The surface this nanobody covers is mostly helical, a patch of leucine, isoleucine, methionine and phenylalanine side chains bordered by polar residues and loops. It belongs to the phage XkdN-like tail assembly chaperone (TAC) from Paenibacillus aquistagni. Every structure and binding outcome we look at is computed, not measured.

Here is the target: MNRDPRLTLADLVAKKLQKQEKKRKTKDYFVPSLEGNVLIEQPEEAIVLKSMDMMGDGNLTSIVAAYDYLIYNSIAVFRDPELHKEYEIIDPIDIVSALLELNERFQIGEAITKMSGIEDLGNDVKN

And here is the starting nanobody: QVQLVESGGGLVRPGGSLRLSCAASGSGFYIFSMGWYRQAPGKQRELVARIIVSWMKEYADSVKGRFTISRDNAKNAVYLQMNSLKPEDTAVYYCNAILVSREVDEYWGQGTQVTVSS

In silico complex, binder last:
Amino acid sequence: MNRDPRLTLADLVAKKLQKQEKKRKTKDYFVPSLEGNVLIEQPEEAIVLKSMDMMGDGNLTSIVAAYDYLIYNSIAVFRDPELHKEYEIIDPIDIVSALLELNERFQIGEAITKMSGIEDLGNDVKN
Amino acid sequence: QVQLVESGGGLVRPGGSLRLSCAASGSGFYIFSMGWYRQAPGKQRELVARIIVSWMKEYADSVKGRFTISRDNAKNAVYLQMNSLKPEDTAVYYCNAILVSREVDEYWGQGTQVTVSS
């Protein structure tokens, strides 16, 4: 049987509308320590890739830092300057640990990576 | 209270296979890592294999290509498939987990003997 036909320039140009209609996913996530939902917005691919670089050799400190980065960039209300002012936040990323319990930072960070579809691709390189 | 429930182990001939299982009981925690260490008589305990978060896998050089670690998130369980076993793999194998709640806690199983002998 013949292979599928090779894509042409016209075929790829026609895909542009399909790609433009792809929307960022969002998810309501219940946070027990806050007794309410936060809205998680699927982060840009560059944010996800940087978080994977931050994980480095896989130690606990590096992974939680990477998940804090993901959370900060995926939950818009956490980026509100008025919230940072109320919590006396100097480094904006510190809002994540100020609002969330340690286990919640891991759980939400993992949920964000799963929303982004980048679960296994980058981690097997070390092994 | 968290407990690690281990199973598997036993006596096998060189070249044989065994499969170890370990499950963490309880709730209210995130599993940071789960895996296996081993200790032969007169030696220090050493890492064999572990999964960090849900996807990073780490193996000791001596077992790469022969052992495969996997995880079942629904059961909070980790499995070690041990193939092409050698007499040098003889040891007590301990399940290890690092669990995160309000704090980070490390847990060990009671150990299971793996013996590779003709």

Numbering runs sequentially along each chain, with no antibody scheme. At the outset, the binder's Y30 in CDR1 hydrogen-bonds to target E110, and its F32 rests on target L60, I63 and F106. CDR2 covers target M55 and I63, while CDR3 meets target L60, L102, N103 and F106. Each step edits the best binder so far, which we'll call the template.

## Step 1

Given I52->W + S101->F, the variant is expected to fall far short of the template in binding. No reliable pose emerges. In the template, I52 lies against target G58, and S101 makes a backbone-to-backbone hydrogen bond with target N103. Large rings may crowd either close approach.

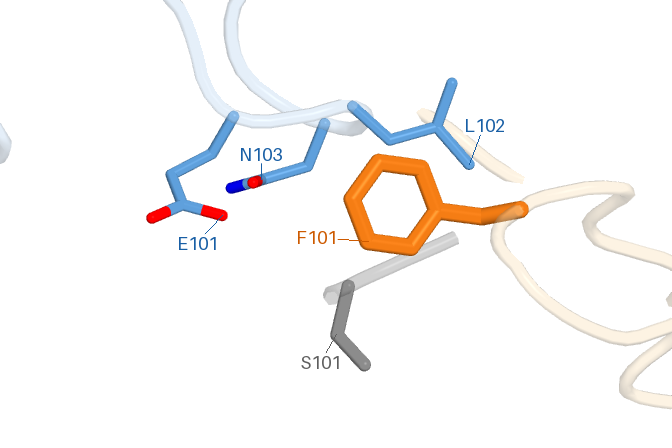
S101->F near target E101, L102 and N103, with the variant laid onto the template's pose; the old side chain is gray, the new one orange and the target blue. Each close-up shows one of several predicted models, with close polar atoms joined by dashes; the text goes by what most predictions agree on, which may be fewer bonds.

## Step 2

Benchmarked against the template, Y30->F + R102->K ranks far lower for predicted binding. Without its hydroxyl, binder residue 30 loses the hydrogen bond to target E110 and settles on L102, N103 and F106. The pose shifts, pulling binder F32 off its hydrophobic patch. Binder R102 was only grazing the target, so the hydroxyl seems the more important loss.

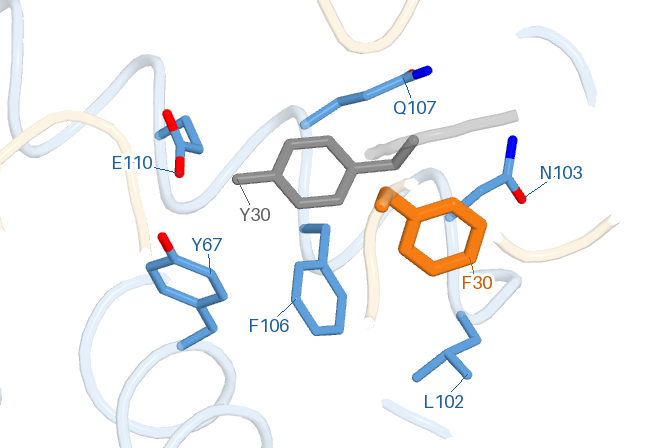
Y30->F among target L102, N103, F106, Q107 and E110.

## Step 3

Binding-wise, F29->L + V53->Y + V104->G is predicted to be badly impaired, with no dependable pose. Binder F29 had little contact, but V53 sat on target I63 and V104 on target L60. Tyrosine may be too bulky for the first site, and glycine leaves no side chain for the second.

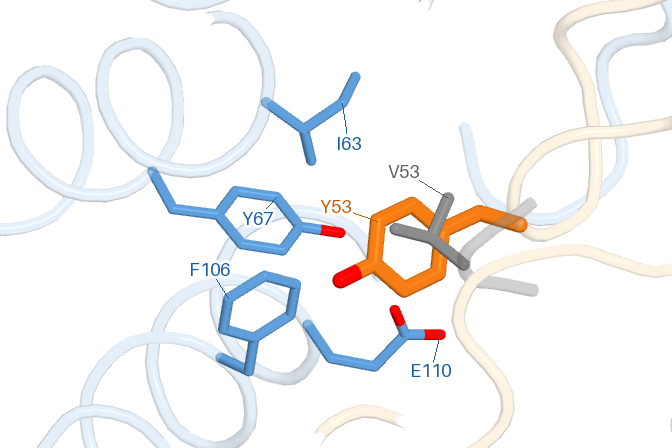
V53->Y beside target I63, Y67, F106 and E110.

## Step 4

S54->M + K57->V is likely an improvement. In CDR2, serine's hydrogen bond to target E110 gives way to a long, flexible methionine lying along target E110, T113, K114, I118 and D120, its backbone bonded to that of L121. Binder residue 57 remains peripheral. The pose shifts, binder W55 reaches target L121, and framework R71 forms a salt bridge with target D120. The broader footprint plausibly helps, though we can't credit either edit alone. Both enter the template.

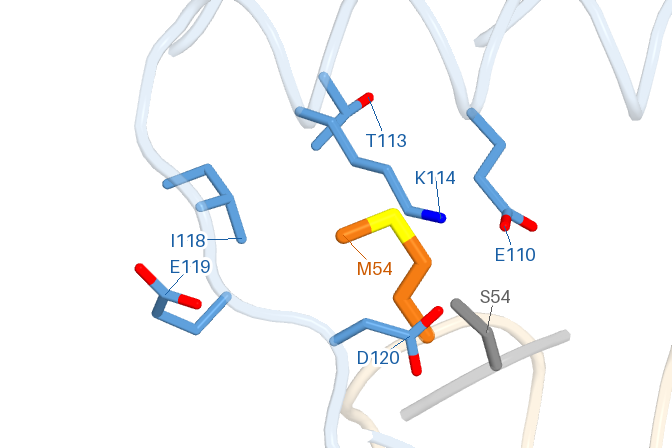
S54->M with target E110, T113, K114, I118 and D120.

## Step 5

Next to the template, F32->W + V100->E + E103->S is predicted to bind far worse, and it cannot be placed with confidence. Binder F32 and V100 both leaned on target F106, while E103 hardly made contact. Tryptophan may overfill that hydrophobic patch, and glutamate would bring it a charge that is costly to bury.

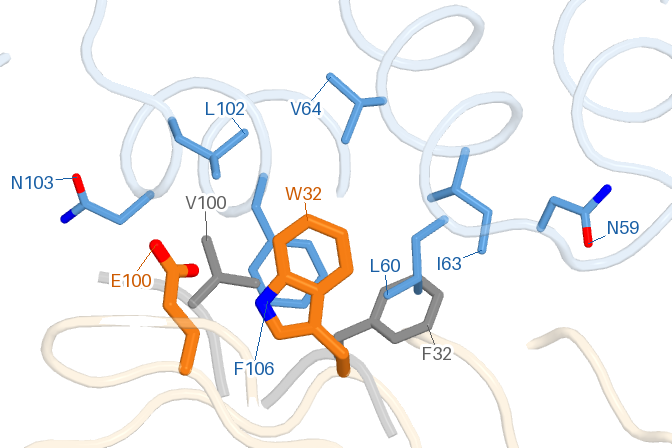
F32->W + V100->E near target L60, I63, L102, N103 and F106.

## Step 6

For V53->Y + M54->L + E103->A, the expected effect on affinity is strongly detrimental. We have no trustworthy pose to inspect. Branched leucine may fit less well where binder M54 lay, but this is also the second collapse involving Y53, which suggests limited room beside target I63.

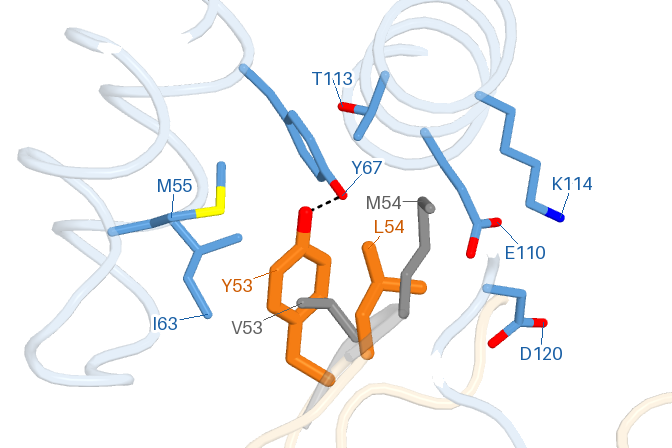
V53->Y + M54->L with target I63, Y67, E110, T113 and K114.

## Step 7

Given M54->K + M56->V, we expect binding well below the template's. Again the pose is unresolved. Lysine would put a positive charge near target K114 and hydrophobic I118, albeit with acidic residues nearby. Valine may be too short to reach target M55 and I63 as binder M56 did.

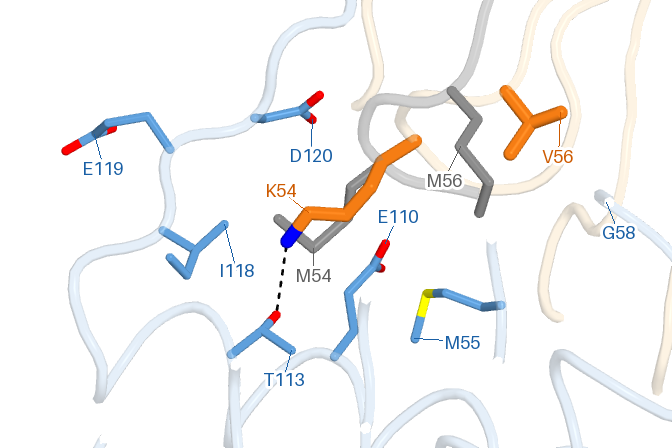
M54->K + M56->V near target M55, E110, I118 and D120.

## Step 8

Set against the template, Y30->F + F32->R + V104->T ranks much lower for computed binding, with no convincing pose. The edits remove the hydroxyl that bonds to target E110 and put charged or polar groups at two positions that touched target L60. Any of these could contribute.

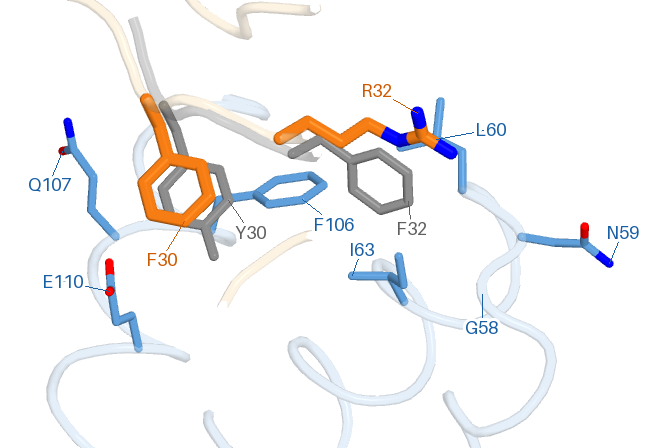
Y30->F + F32->R with target L60, I63, F106, Q107 and E110.

## Step 9

In binding terms, F32->L + M54->L is modelled as impaired. Binder L32 keeps target I63 and F106 but misses L60. Binder L54 loses target I118 and the backbone bond to L121, and binder W55 also leaves L121. New contacts with target Y67 and G56 apparently don't make up for the leucines' shorter reach.

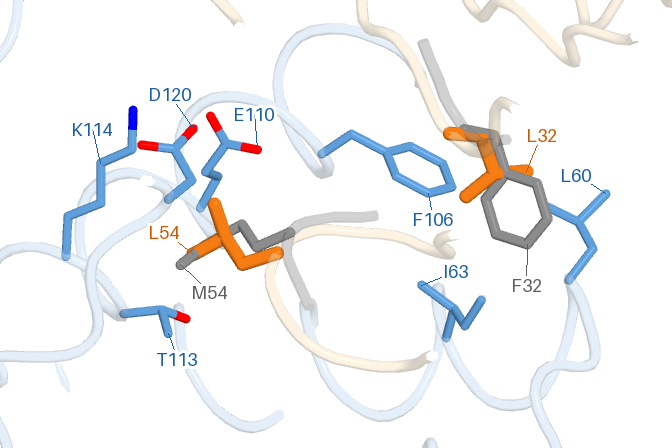
F32->L + M54->L among target L60, I63, F106, E110 and K114.

## Step 10

M54->S + W55->F is likely a wash, so the template stays. Serine gives up methionine's packing but keeps the backbone bond to target L121. Binder F55 covers target M52, M55 and I118 as tryptophan did, missing only L121, and binder R71 loses its salt bridge. Perhaps methionine's packing matters less than it appears to, or perhaps phenylalanine compensates.

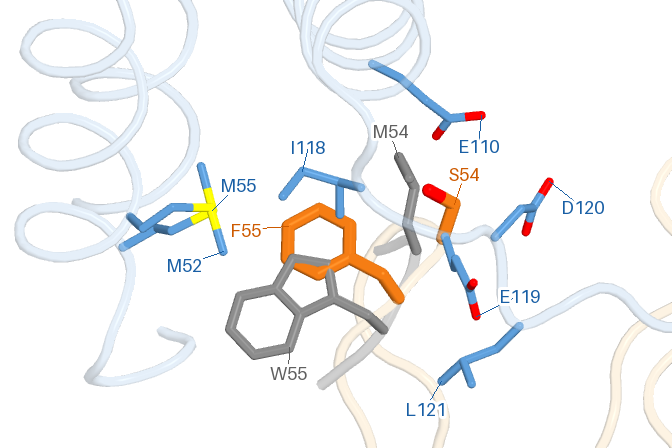
M54->S + W55->F with target M52, M55, E110, I118 and L121.

## Step 11

Compared with the template, Y30->K + M54->H + R102->S is expected to bind much worse. Binder K30 forms a salt bridge with target E110 but loses tyrosine's packing on F106. Binder H54 adds hydrogen bonds to target T113 and D120, S102 has no lasting contact, and R71 lets go of target D120 and G122. The missing aromatic ring is a plausible cause, though it isn't isolated here.

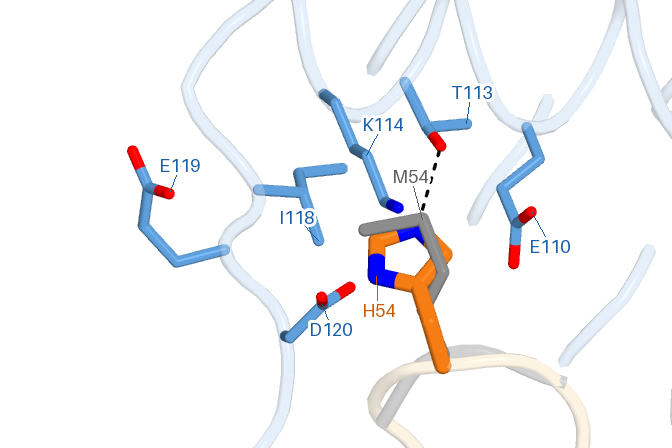
M54->H among target E110, T113, K114, I118 and D120.

## Step 12

The predicted effect of V100->Q + R102->Y on affinity is severely detrimental, and no reliable pose is found. Binder V100 sat against target L102, N103 and F106, while R102 only brushed the surface. As with glutamate earlier, a polar side chain at binder position 100 probably suits this greasy site poorly.

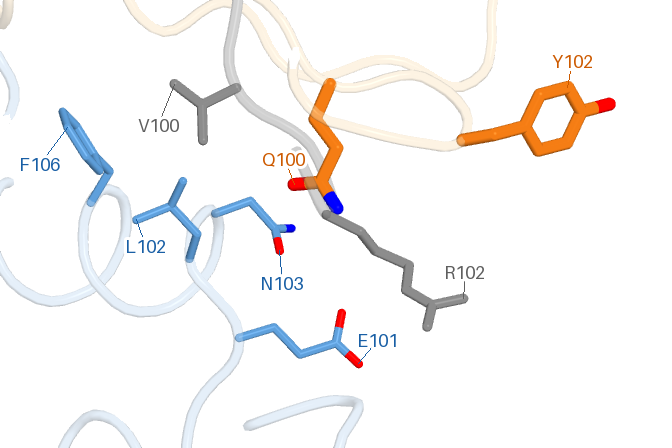
V100->Q + R102->Y beside target E101, L102, N103 and F106.

## Step 13

Given M54->H + R102->K, the variant is expected to surpass the template. Histidine keeps the packing on target E110, K114 and I118 and the backbone bond to L121, and adds hydrogen bonds to T113 and D120. A ring that both packs and bonds seems suited to this partly polar site. Binder K102 stays marginal. Binder I51 gains target L121 and V53 gains target Y67, while binder W55 and R71 lose contacts.

Both edits carry forward. Notice that step 11 also had H54, which points to Y30->K or R102->S as the trouble there. Likewise, tolerance of K102 here strengthens the case against Y30->F in step 2.

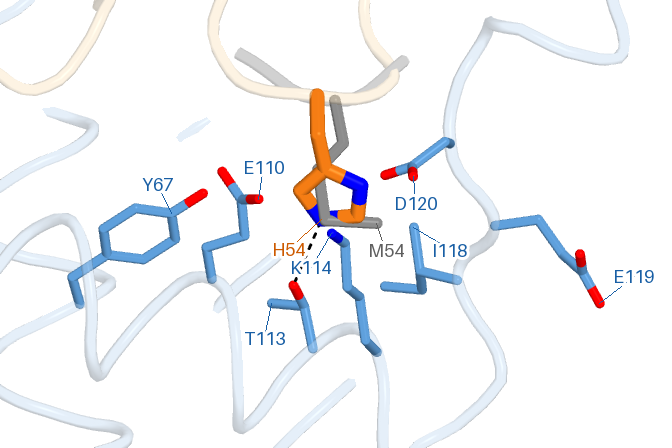
M54->H with target Y67, E110, T113, K114, I118 and D120.

## Step 14

Benchmarked against the template, I51->L + W55->F + V100->L ranks higher for predicted binding. Binder L100 retains valine's contacts and, one carbon longer, also reaches target L60. Binder F55 keeps target M52, M55 and I118. Binder L51 eases away from target L121, while framework R71 gains hydrogen bonds to the backbone of target L121 and D124. Binder V53 and N73 each lose a contact. Fuller hydrophobic packing and the new backbone bonds may both help, and all three edits join the template.

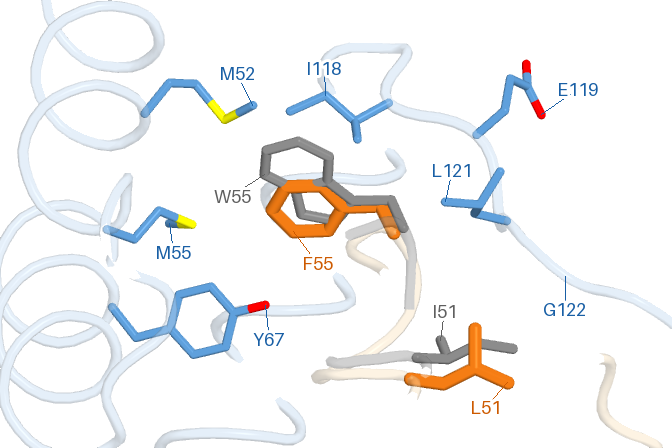
I51->L + W55->F near target M52, M55, I118, L121 and G122.

## Step 15

Binding-wise, Y30->R + F55->G + S101->D is predicted to be heavily impaired, with no credible pose. Two binder rings disappear, one from target F106 and one from target M52, M55 and I118. Aspartate also brings a negative charge near target E101. We can't separate these possible costs.

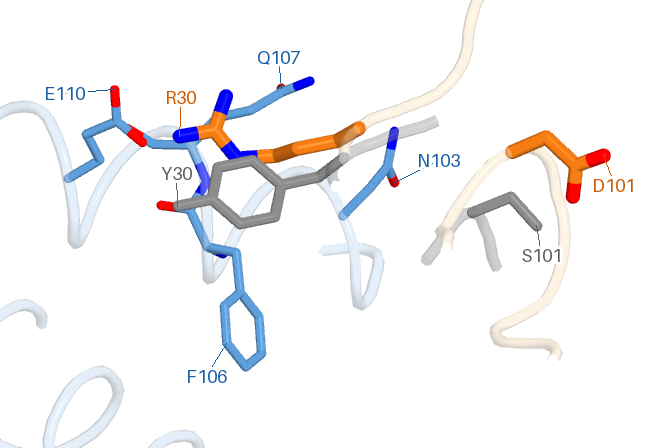
Y30->R + S101->D near target N103, F106, Q107 and E110, with the variant laid onto the template's pose.

## Step 16

Y30->M + F55->I is likely a major setback, and the pose is again uncertain. Both replacements are hydrophobic, but neither has a flat aromatic face, and methionine cannot reproduce tyrosine's hydrogen bond to target E110. Hydrophobicity alone seems insufficient for at least one of these positions.

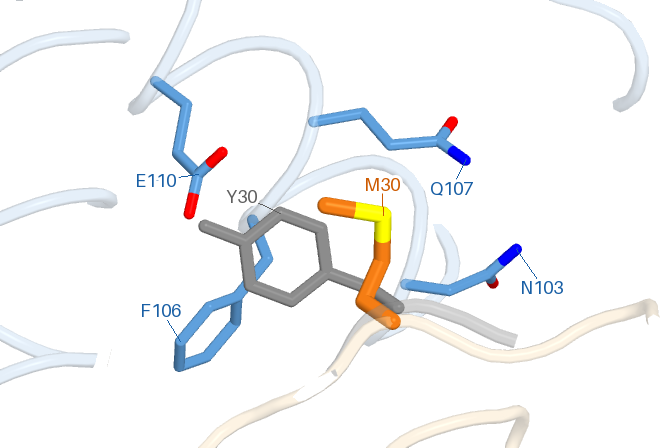
Y30->M beside target N103, F106, Q107 and E110.

## Step 17

Next to the template, L51->P + S101->A is predicted to bind far worse. Binder A101 loses the backbone bond to target N103, and binder R71 loses its bonds to the backbone of target L121 and G122. Proline may distort the strand leading into CDR2. Alanine has the same backbone as serine, so the contacts don't explain why that bond goes.

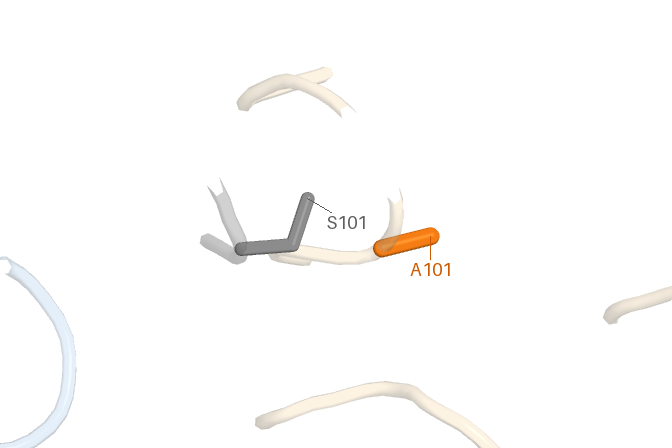
S101->A with the old binder laid onto the new pose, and no target residue near enough to draw.

## The resulting design

The best design comes from step 14 and is predicted to bind far better than the start. It carries I51->L + S54->H + W55->F + K57->V + V100->L + R102->K.

Here is its sequence: QVQLVESGGGLVRPGGSLRLSCAASGSGFYIFSMGWYRQAPGKQRELVARLIVHFMVEYADSVKGRFTISRDNAKNAVYLQMNSLKPEDTAVYYCNAILLSKEVDEYWGQGTQVTVSS

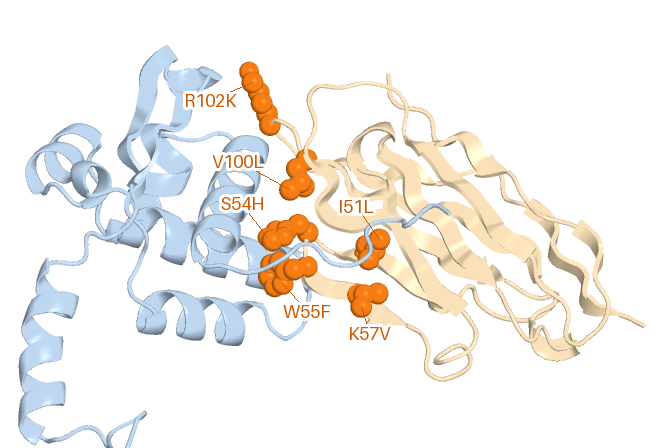
The whole final complex, with the target pale blue, the binder pale orange and the side chains that differ from the start as orange spheres.

So what does this target want? On the patch formed by target L60, I63, L102 and F106, the predictions favor a fitted hydrophobic set from the binder: phenylalanine at 32, leucine at 100 and valines at 53 and 104. Alongside, they favor tyrosine at binder position 30, its ring on target F106 and its hydroxyl bonded to E110.

In CDR2, they favor histidine at 54, bonding to target T113 and D120, and an aromatic at 55 against target M52, M55 and I118. Backbone bonds secure the edges, from binder S101 to target N103 and from binder H54 and R71 to the target's loop from L121 to D124. Framework R19, S70 and Y79 also gather around target D124.

Since edits always came in groups, what to avoid is an inference. The predictions lean against replacing binder Y30, putting charged or polar side chains at 32 or 100, adding bulk at 53, removing the ring at 55, and placing proline at 51.